# Reading a nanobody interface, mutation by mutation

The starting design is a nanobody (VHH) modelled against a THUMP domain-containing protein from a Thermoproteota archaeon, with its CDR2 and CDR3 loops gathered around a target helix.

Target sequence: MKTEKGILITTFRGREDDCAEEAWYIFSEIGYTDFWPEKIGMPGIVILKVSFDPIKAVEDLIKYAKDKVWGIRYILKAIPLEIITETDYEKISNAVEVLANKIEENKTYRISVTNRGSSLSSRTIIEKSAEKINRKVDLKNFDYEVIIEILGNISGISILKREQVFSLHKIREQAIKEISGQE

Starting nanobody: QVKLEESGGGSVQAGGSLRLSCAASGHIPSNYVMGWFRQVPGKEREGVARIKWSNGNAWYADSVRDRFTISQDNAKNTVYLQMNSLKLEDTAIYYCTLGEGLEALRPSPDQVWGQGTQVTVSS

Predicted structure:
Amino acid sequence: MKTEKGILITTFRGREDDCAEEAWYIFSEIGYTDFWPEKIGMPGIVILKVSFDPIKAVEDLIKYAKDKVWGIRYILKAIPLEIITETDYEKISNAVEVLANKIEENKTYRISVTNRGSSLSSRTIIEKSAEKINRKVDLKNFDYEVIIEILGNISGISILKREQVFSLHKIREQAIKEISGQE
Amino acid sequence: QVKLEESGGGSVQAGGSLRLSCAASGHIPSNYVMGWFRQVPGKEREGVARIKWSNGNAWYADSVRDRFTISQDNAKNTVYLQMNSLKLEDTAIYYCTLGEGLEALRPSPDQVWGQGTQVTVSS
């Protein structure tokens, strides 16, 4: 049974082509091949379909960016999508169930839903997803975040630690702190 | 200092094909990107296709992805752009470029630029 995987990348409205090109260059320089940008008709959104581990790829992107942050102009956030499925209550909750065992028995989680272009209820998605996860919820001090990105007719699901999401803003802030010596 | 020699432009009817060539006069470091921008008068230059010299990995603008193919001949320090199913909107000056890093993705004076090759598609 094959599972589609990808990376959700956000950029400026109208800059999706520039962003896709930038992503192509950076992931190619890191050594990744066999990925394909897909435009889904949503301003500021690029999806990379990938055959490799998207979490590892985003972690590598974070390492790359620490040395090159001022040259990156269009990739604003990159979120690994461990499972891409149809936008449907049952298919989303099934994807969460597949991933739920990543969360160790003594660890906590929260669920984040971003709904772009669907009529599905985010509350219902959270409730159905939580039914699949036999772990404690901690909205503030969570160990894992269950990320559900609804992108019209497709949805991406991941269960991630905080450091497994790329944010250009955060990396730039860290770079500035290191130059100024902090405090 | 590297120079770029472009060839292959011209006029063609819609639906036709052209092949552009761009040869570099010197050594191309492995981390360089070579490829094409194009410019319609009055508009900004836009990326068309690129190839990473070290591994041949290619990028295409969405508007040309299914119609254009970029390739390299490492022995001749040359890239080719095969342009099929040409449309009126493909009419532009095509500029070969060679550059390093992320700056190669943007029109920049730090890149090496060819003189430009006119491609004209007519109905």

Residues are numbered sequentially along each chain, not by an antibody scheme. All structures and effects on binding are computed rather than measured.

In CDR2, the binder's Arg50 and Trp59 lie against target Glu21 and Trp24. Target Tyr25 meets Val33 from CDR1 and Gly101, Leu102 and Leu105 from CDR3. Nearby, binder Glu103 and Arg106 form salt bridges with target Arg73 and Glu22, respectively. Each trial is compared with the best design so far.

## Trial 1: G101N

Q: If the G101N variant were made, would it lose grip on the target?

A: Yes, its predicted grip loosens sharply. Binder Gly101 hydrogen-bonds through its backbone to target Tyr25, whereas the asparagine variant cannot be placed reliably. This part of CDR3 may need glycine's small size or backbone freedom.

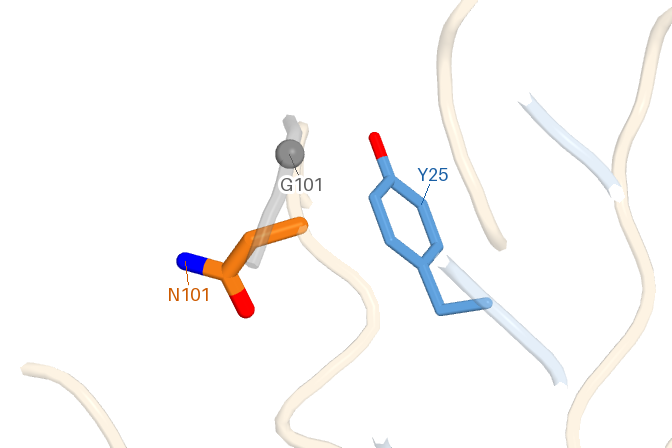
G101N is overlaid on the earlier pose, with the old residue in gray, the new in orange and target Tyr25 in blue. Only one of the repeated predictions is pictured each time, with dashes for its possible hydrogen bonds; the discussion ignores those that don't recur across predictions.

## Trial 2: L102E

Q: Would you expect L102E to destabilise the complex?

A: Yes, the complex is predicted to be strongly destabilised. In CDR3, Leu102 nestles among target Tyr25, Ile26, Gly71 and Ile72. With glutamate, no convincing pose emerges, plausibly because burying a charge in this largely nonpolar patch is costly.

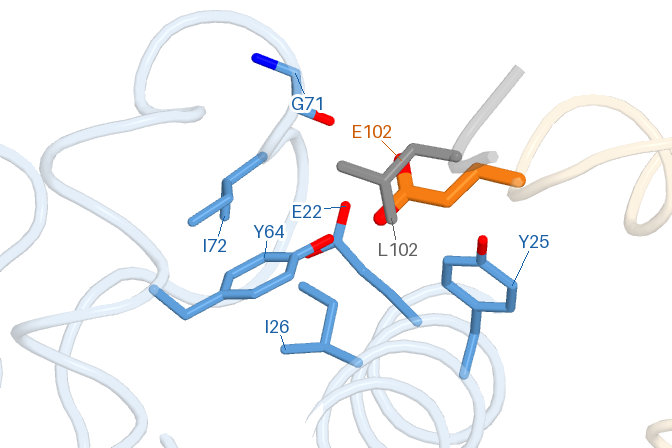
L102E is shown with target Tyr25, Ile26, Gly71 and Ile72.

## Trial 3: W59N

Q: If you tried W59N, what outcome for binding would you anticipate?

A: A steep predicted decline. Binder Trp59 rests against target Glu21 and Trp24, and the variant has no dependable binding mode. A small polar amide probably cannot replace the broad surface of the indole ring.

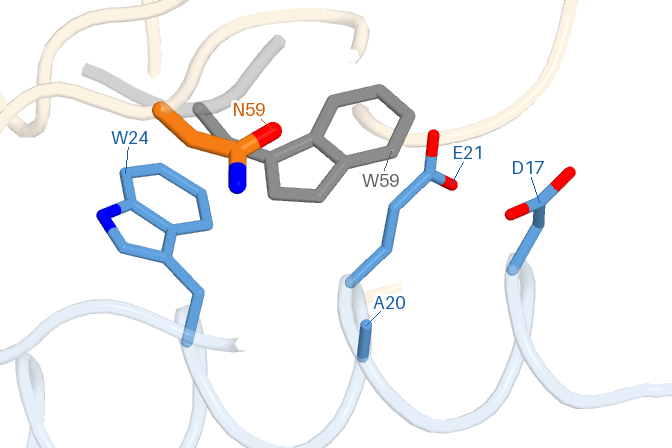
W59N is shown with target Asp17, Ala20, Glu21 and Trp24.

## Trial 4: L102A

Q: Does L102A represent an improvement in binding?

A: No, a large predicted regression, with no trustworthy pose. Alanine adds no charge, so being nonpolar appears insufficient here. The binder probably needs leucine's reach to fill the space between target Tyr25 and Gly71.

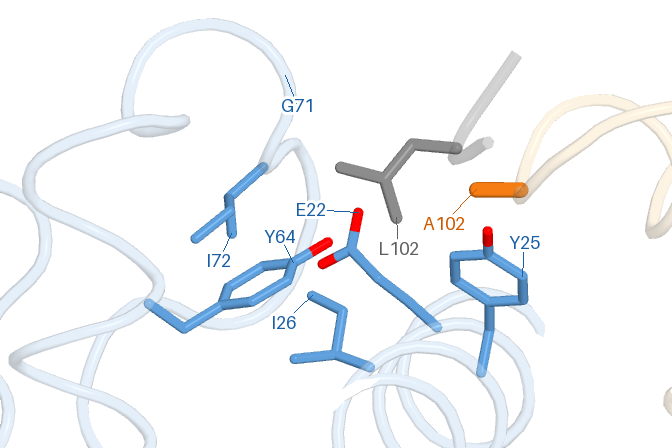
L102A is shown with target Tyr25, Ile26, Gly71 and Ile72.

## Trial 5: L105F

Q: Does L105F enhance binding to the target?

A: No, it greatly reduces predicted binding. Leu105 in CDR3 fits against target Glu21 and Tyr25, but with phenylalanine the binder's placement becomes uncertain. Both side chains are hydrophobic, which suggests that the larger, flat ring is a poor fit.

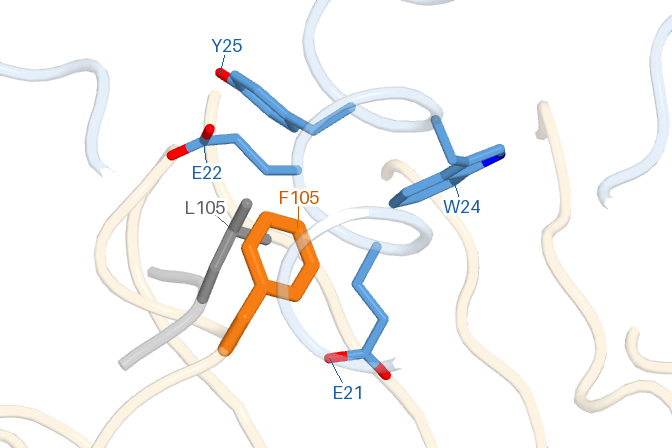
L105F is shown with target Glu21, Glu22, Trp24 and Tyr25.

## Trial 6: A58S

Q: If the A58S variant were made, would it lose grip on the target?

A: No, its predicted grip stays about the same. Either residue at this CDR2 position makes a backbone hydrogen bond to target Trp24, which probably explains why an added hydroxyl matters little. The starting design remains the best so far.

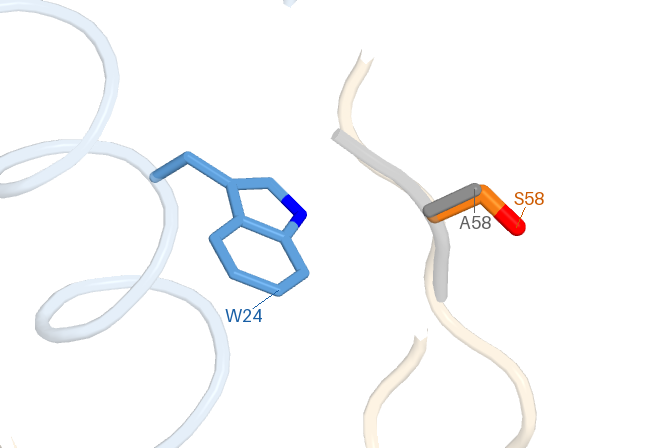
A58S is shown with target Trp24.

## Trial 7: N55T+Q111N

Q: Would you expect N55T+Q111N to destabilise the complex?

A: No, the complex is predicted to be stabilised, and both mutations carry forward. Neither position 55 in CDR2 nor 111 in CDR3 touches the target consistently, before or after. The contacts therefore do not explain the gain, and neither mutation can be credited alone.

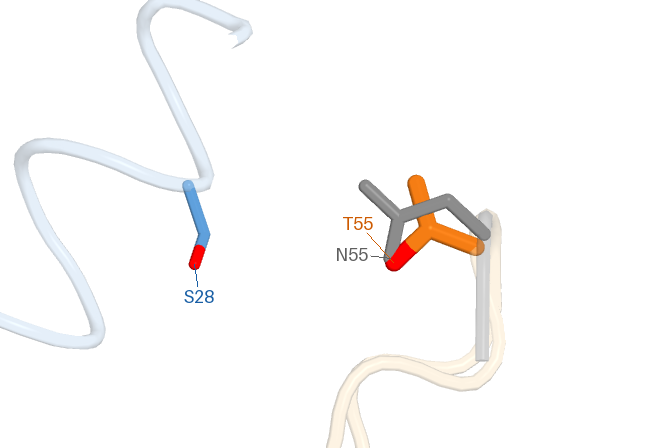
N55T is shown with target Ser28.

## Trial 8: G101Y

Q: If you tried G101Y, what would you anticipate for binding?

A: A severe predicted decline. In the best design so far, Gly101 only grazes target Tyr25, yet tyrosine in its place leaves no credible pose. A lightly contacting residue can still matter, perhaps by letting its loop lie close to the target.

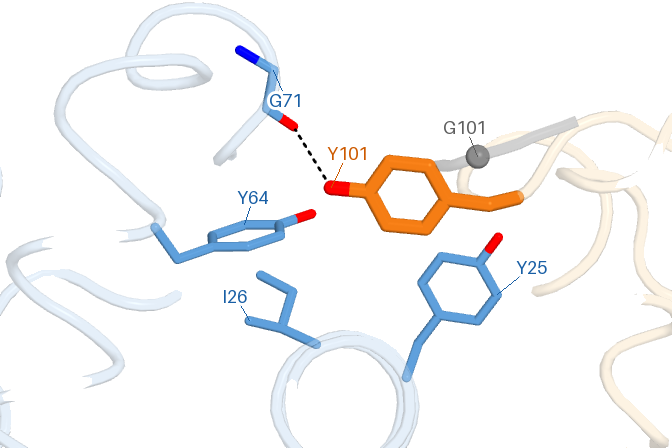
G101Y is shown with target Tyr25, Ile26, Tyr64 and Gly71.

## Trial 9: K52L+N111Y

Q: Does K52L+N111Y represent an improvement in binding?

A: No, a predicted regression, so neither mutation is kept. Lys52 in CDR2 touches target Trp24, and leucine keeps that contact while also reaching Ser28. Binder position 111 still makes no lasting contact, and framework Asp62 loses touch with target Lys39. Either mutation could be responsible for the decline.

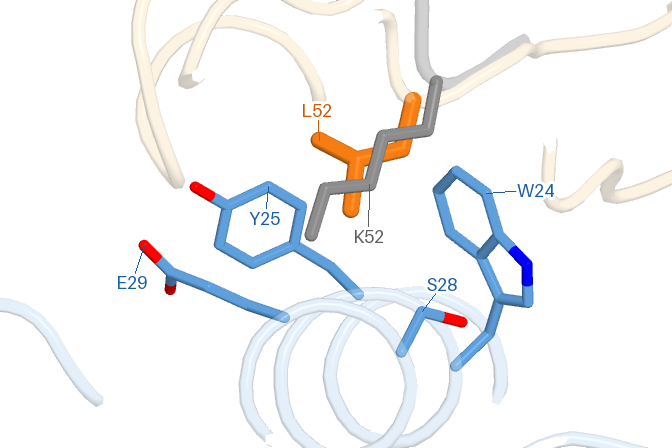
K52L is shown with target Trp24, Tyr25, Ser28 and Glu29.

## Trial 10: R106K

Q: Does R106K enhance binding to the target?

A: No, predicted binding falls sharply. Arg106 in CDR3 forms a salt bridge with target Glu22, hydrogen-bonds to the backbone of Gly71 and leans against Arg73 despite their shared charge. Lysine retains only the unfavorable closeness to that positive charge, suggesting that arginine's flat, branched guanidinium group matters.

Elsewhere, binder Leu102 loses target Ile26. Binder Asn57 gains contact with target Ser28 and a hydrogen bond to the Tyr32 backbone, apparently too little to compensate.

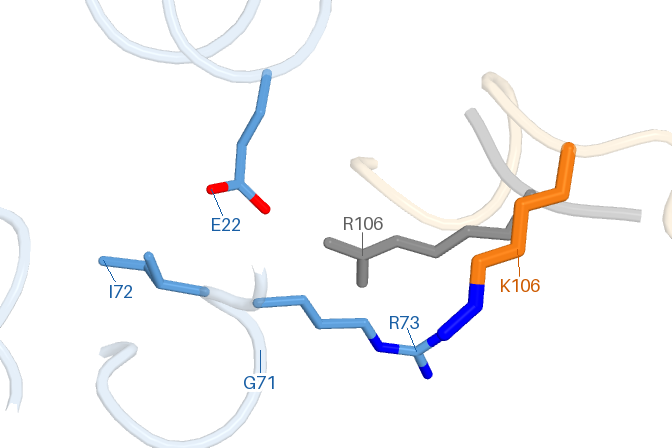
R106K is shown with target Glu22, Gly71, Ile72 and Arg73.

## Trial 11: R50K

Q: If the R50K variant were made, would it lose grip on the target?

A: No, its predicted grip tightens, and R50K joins N55T+Q111N. Binder Lys50 preserves arginine's packing and salt bridge with target Glu21 but gives up contact with Trp24. Lysine seems sufficient for this charge pair, though the contacts do not reveal why it does better.

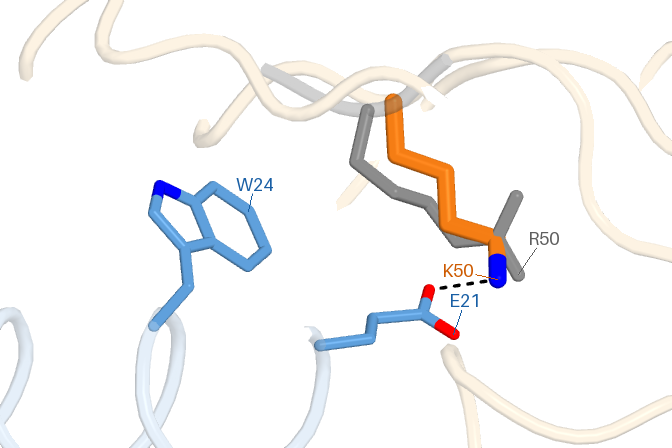
R50K is shown with target Glu21 and Trp24.

## Trial 12: K52F

Q: Would you expect K52F to destabilise the complex?

A: No, the modelled complex is stabilised, and K52F is kept. Going into this trial, binder Lys52 touches target Trp24 and Tyr25 and forms a salt bridge with Glu29. Phenylalanine gives up the charge pair but lies across Trp24, Tyr25, Ser28 and Glu29. Its broad ring plausibly suits this aromatic face of the helix.

The surroundings adjust too. Binder Val33 and Lys50 gain contact with target Trp24, and binder Thr55 reaches target Thr33. Meanwhile, Lys50 loses its packing against target Glu21, Leu102 its contact with target Ile72, and Arg106 its salt bridge to target Glu22.

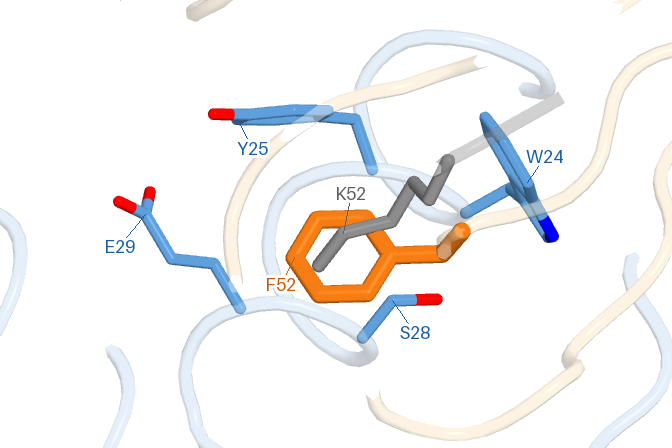
K52F is shown with target Trp24, Tyr25, Ser28 and Glu29.

## Trial 13: L102W

Q: If you tried L102W, what outcome would you anticipate?

A: A large decline in predicted binding. Binder Leu102 sits against target Tyr25 and Gly71, whereas tryptophan meets Glu22 and the pose shifts. Binder Asn57 loses its packing against target Ser28, while target Arg73 loses its salt bridge with Glu103 and its packing with Arg106. The indole is probably too bulky for leucine's niche.

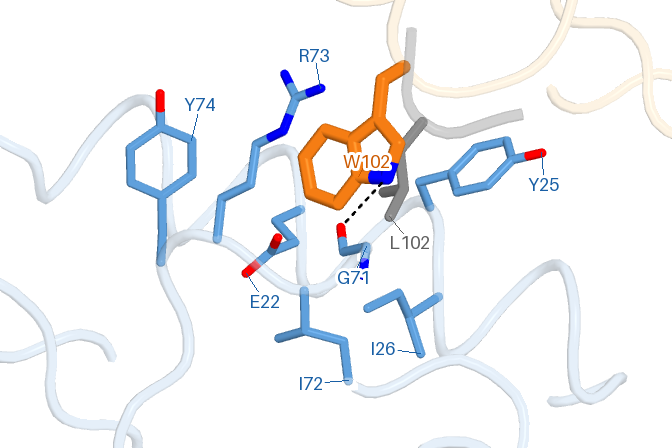
L102W is shown with target Glu22, Tyr25, Gly71 and Arg73.

## Trial 14: G101F

Q: Does G101F represent an improvement in binding?

A: No, a major predicted regression. Binder Gly101 makes its backbone hydrogen bond to target Tyr25 in the best design so far, while the variant has no reliable placement. Asparagine, tyrosine and phenylalanine fare alike, pointing to space or backbone shape more than polarity.

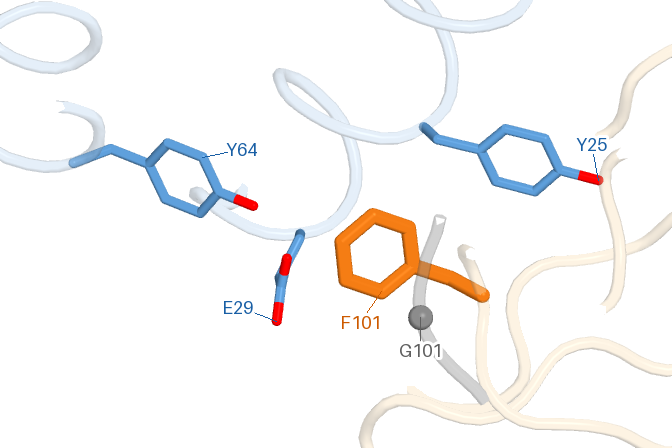
G101F is shown with target Tyr25, Glu29 and Tyr64.

## Trial 15: K50P+L105V

Q: Does K50P+L105V enhance binding to the target?

A: No, it greatly reduces predicted binding and leaves the pose unresolved. Binder Lys50 pairs with target Glu21 and touches Trp24, while Leu105 lies against Glu21, Trp24 and Tyr25. Proline removes the charge and constrains the backbone, and valine has less reach than leucine. Either or both could explain the loss.

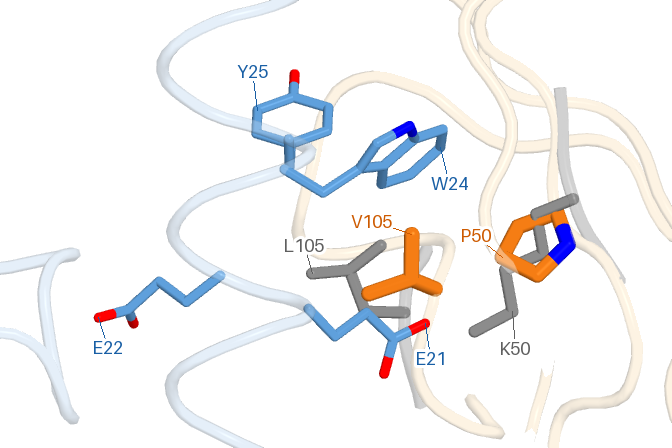
K50P+L105V is overlaid on the earlier pose, with target Glu21, Glu22, Trp24 and Tyr25.

## The final design

The best design overall comes from trial 12 and carries R50K+K52F+N55T+Q111N. It is predicted to bind far better than the start, and its interface is modelled with confidence.

Final nanobody: QVKLEESGGGSVQAGGSLRLSCAASGHIPSNYVMGWFRQVPGKEREGVAKIFWSTGNAWYADSVRDRFTISQDNAKNTVYLQMNSLKLEDTAIYYCTLGEGLEALRPSPDNVWGQGTQVTVSS

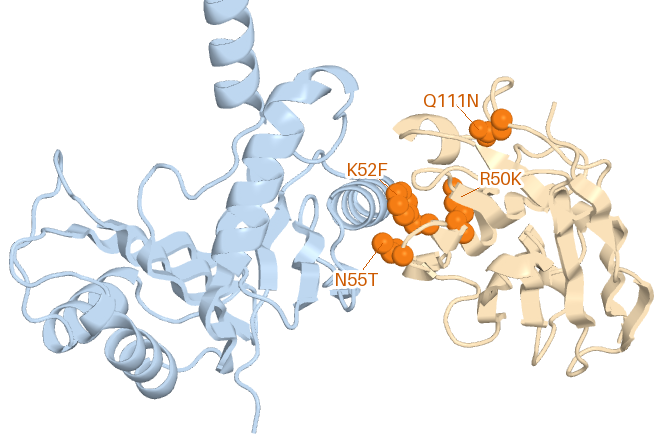
The final complex shows the target in pale blue, the binder in pale orange and the mutated side chains as orange spheres.

## What this target wants

The predictions favor a binder that surrounds target Trp24 and Tyr25 with well-fitted nonpolar side chains: aromatic rings at 52 and 59 and leucines at 102 and 105, with Val33 alongside. Glycine is preferred at 101, while position 58 bonds through its backbone and accepts alanine or serine.

Around this core, the favored binder pairs Lys50 with target Glu21 and keeps Arg106 against target Arg73. Binder Glu103 and Asp62 form salt bridges with target Arg73 and Lys39, and binder Asn57 hydrogen-bonds to target Ser28 and the Tyr32 backbone, though no trial tests these positions. Thr55 and Asn111 in the binder are supported only as a pair.

The predictions argue against adding bulk at 101 or 105, shrinking, charging or enlarging Leu102, and trading Trp59 for a small polar residue. They also caution against treating arginine and lysine as interchangeable, since lysine is favored at 50 and arginine at 106.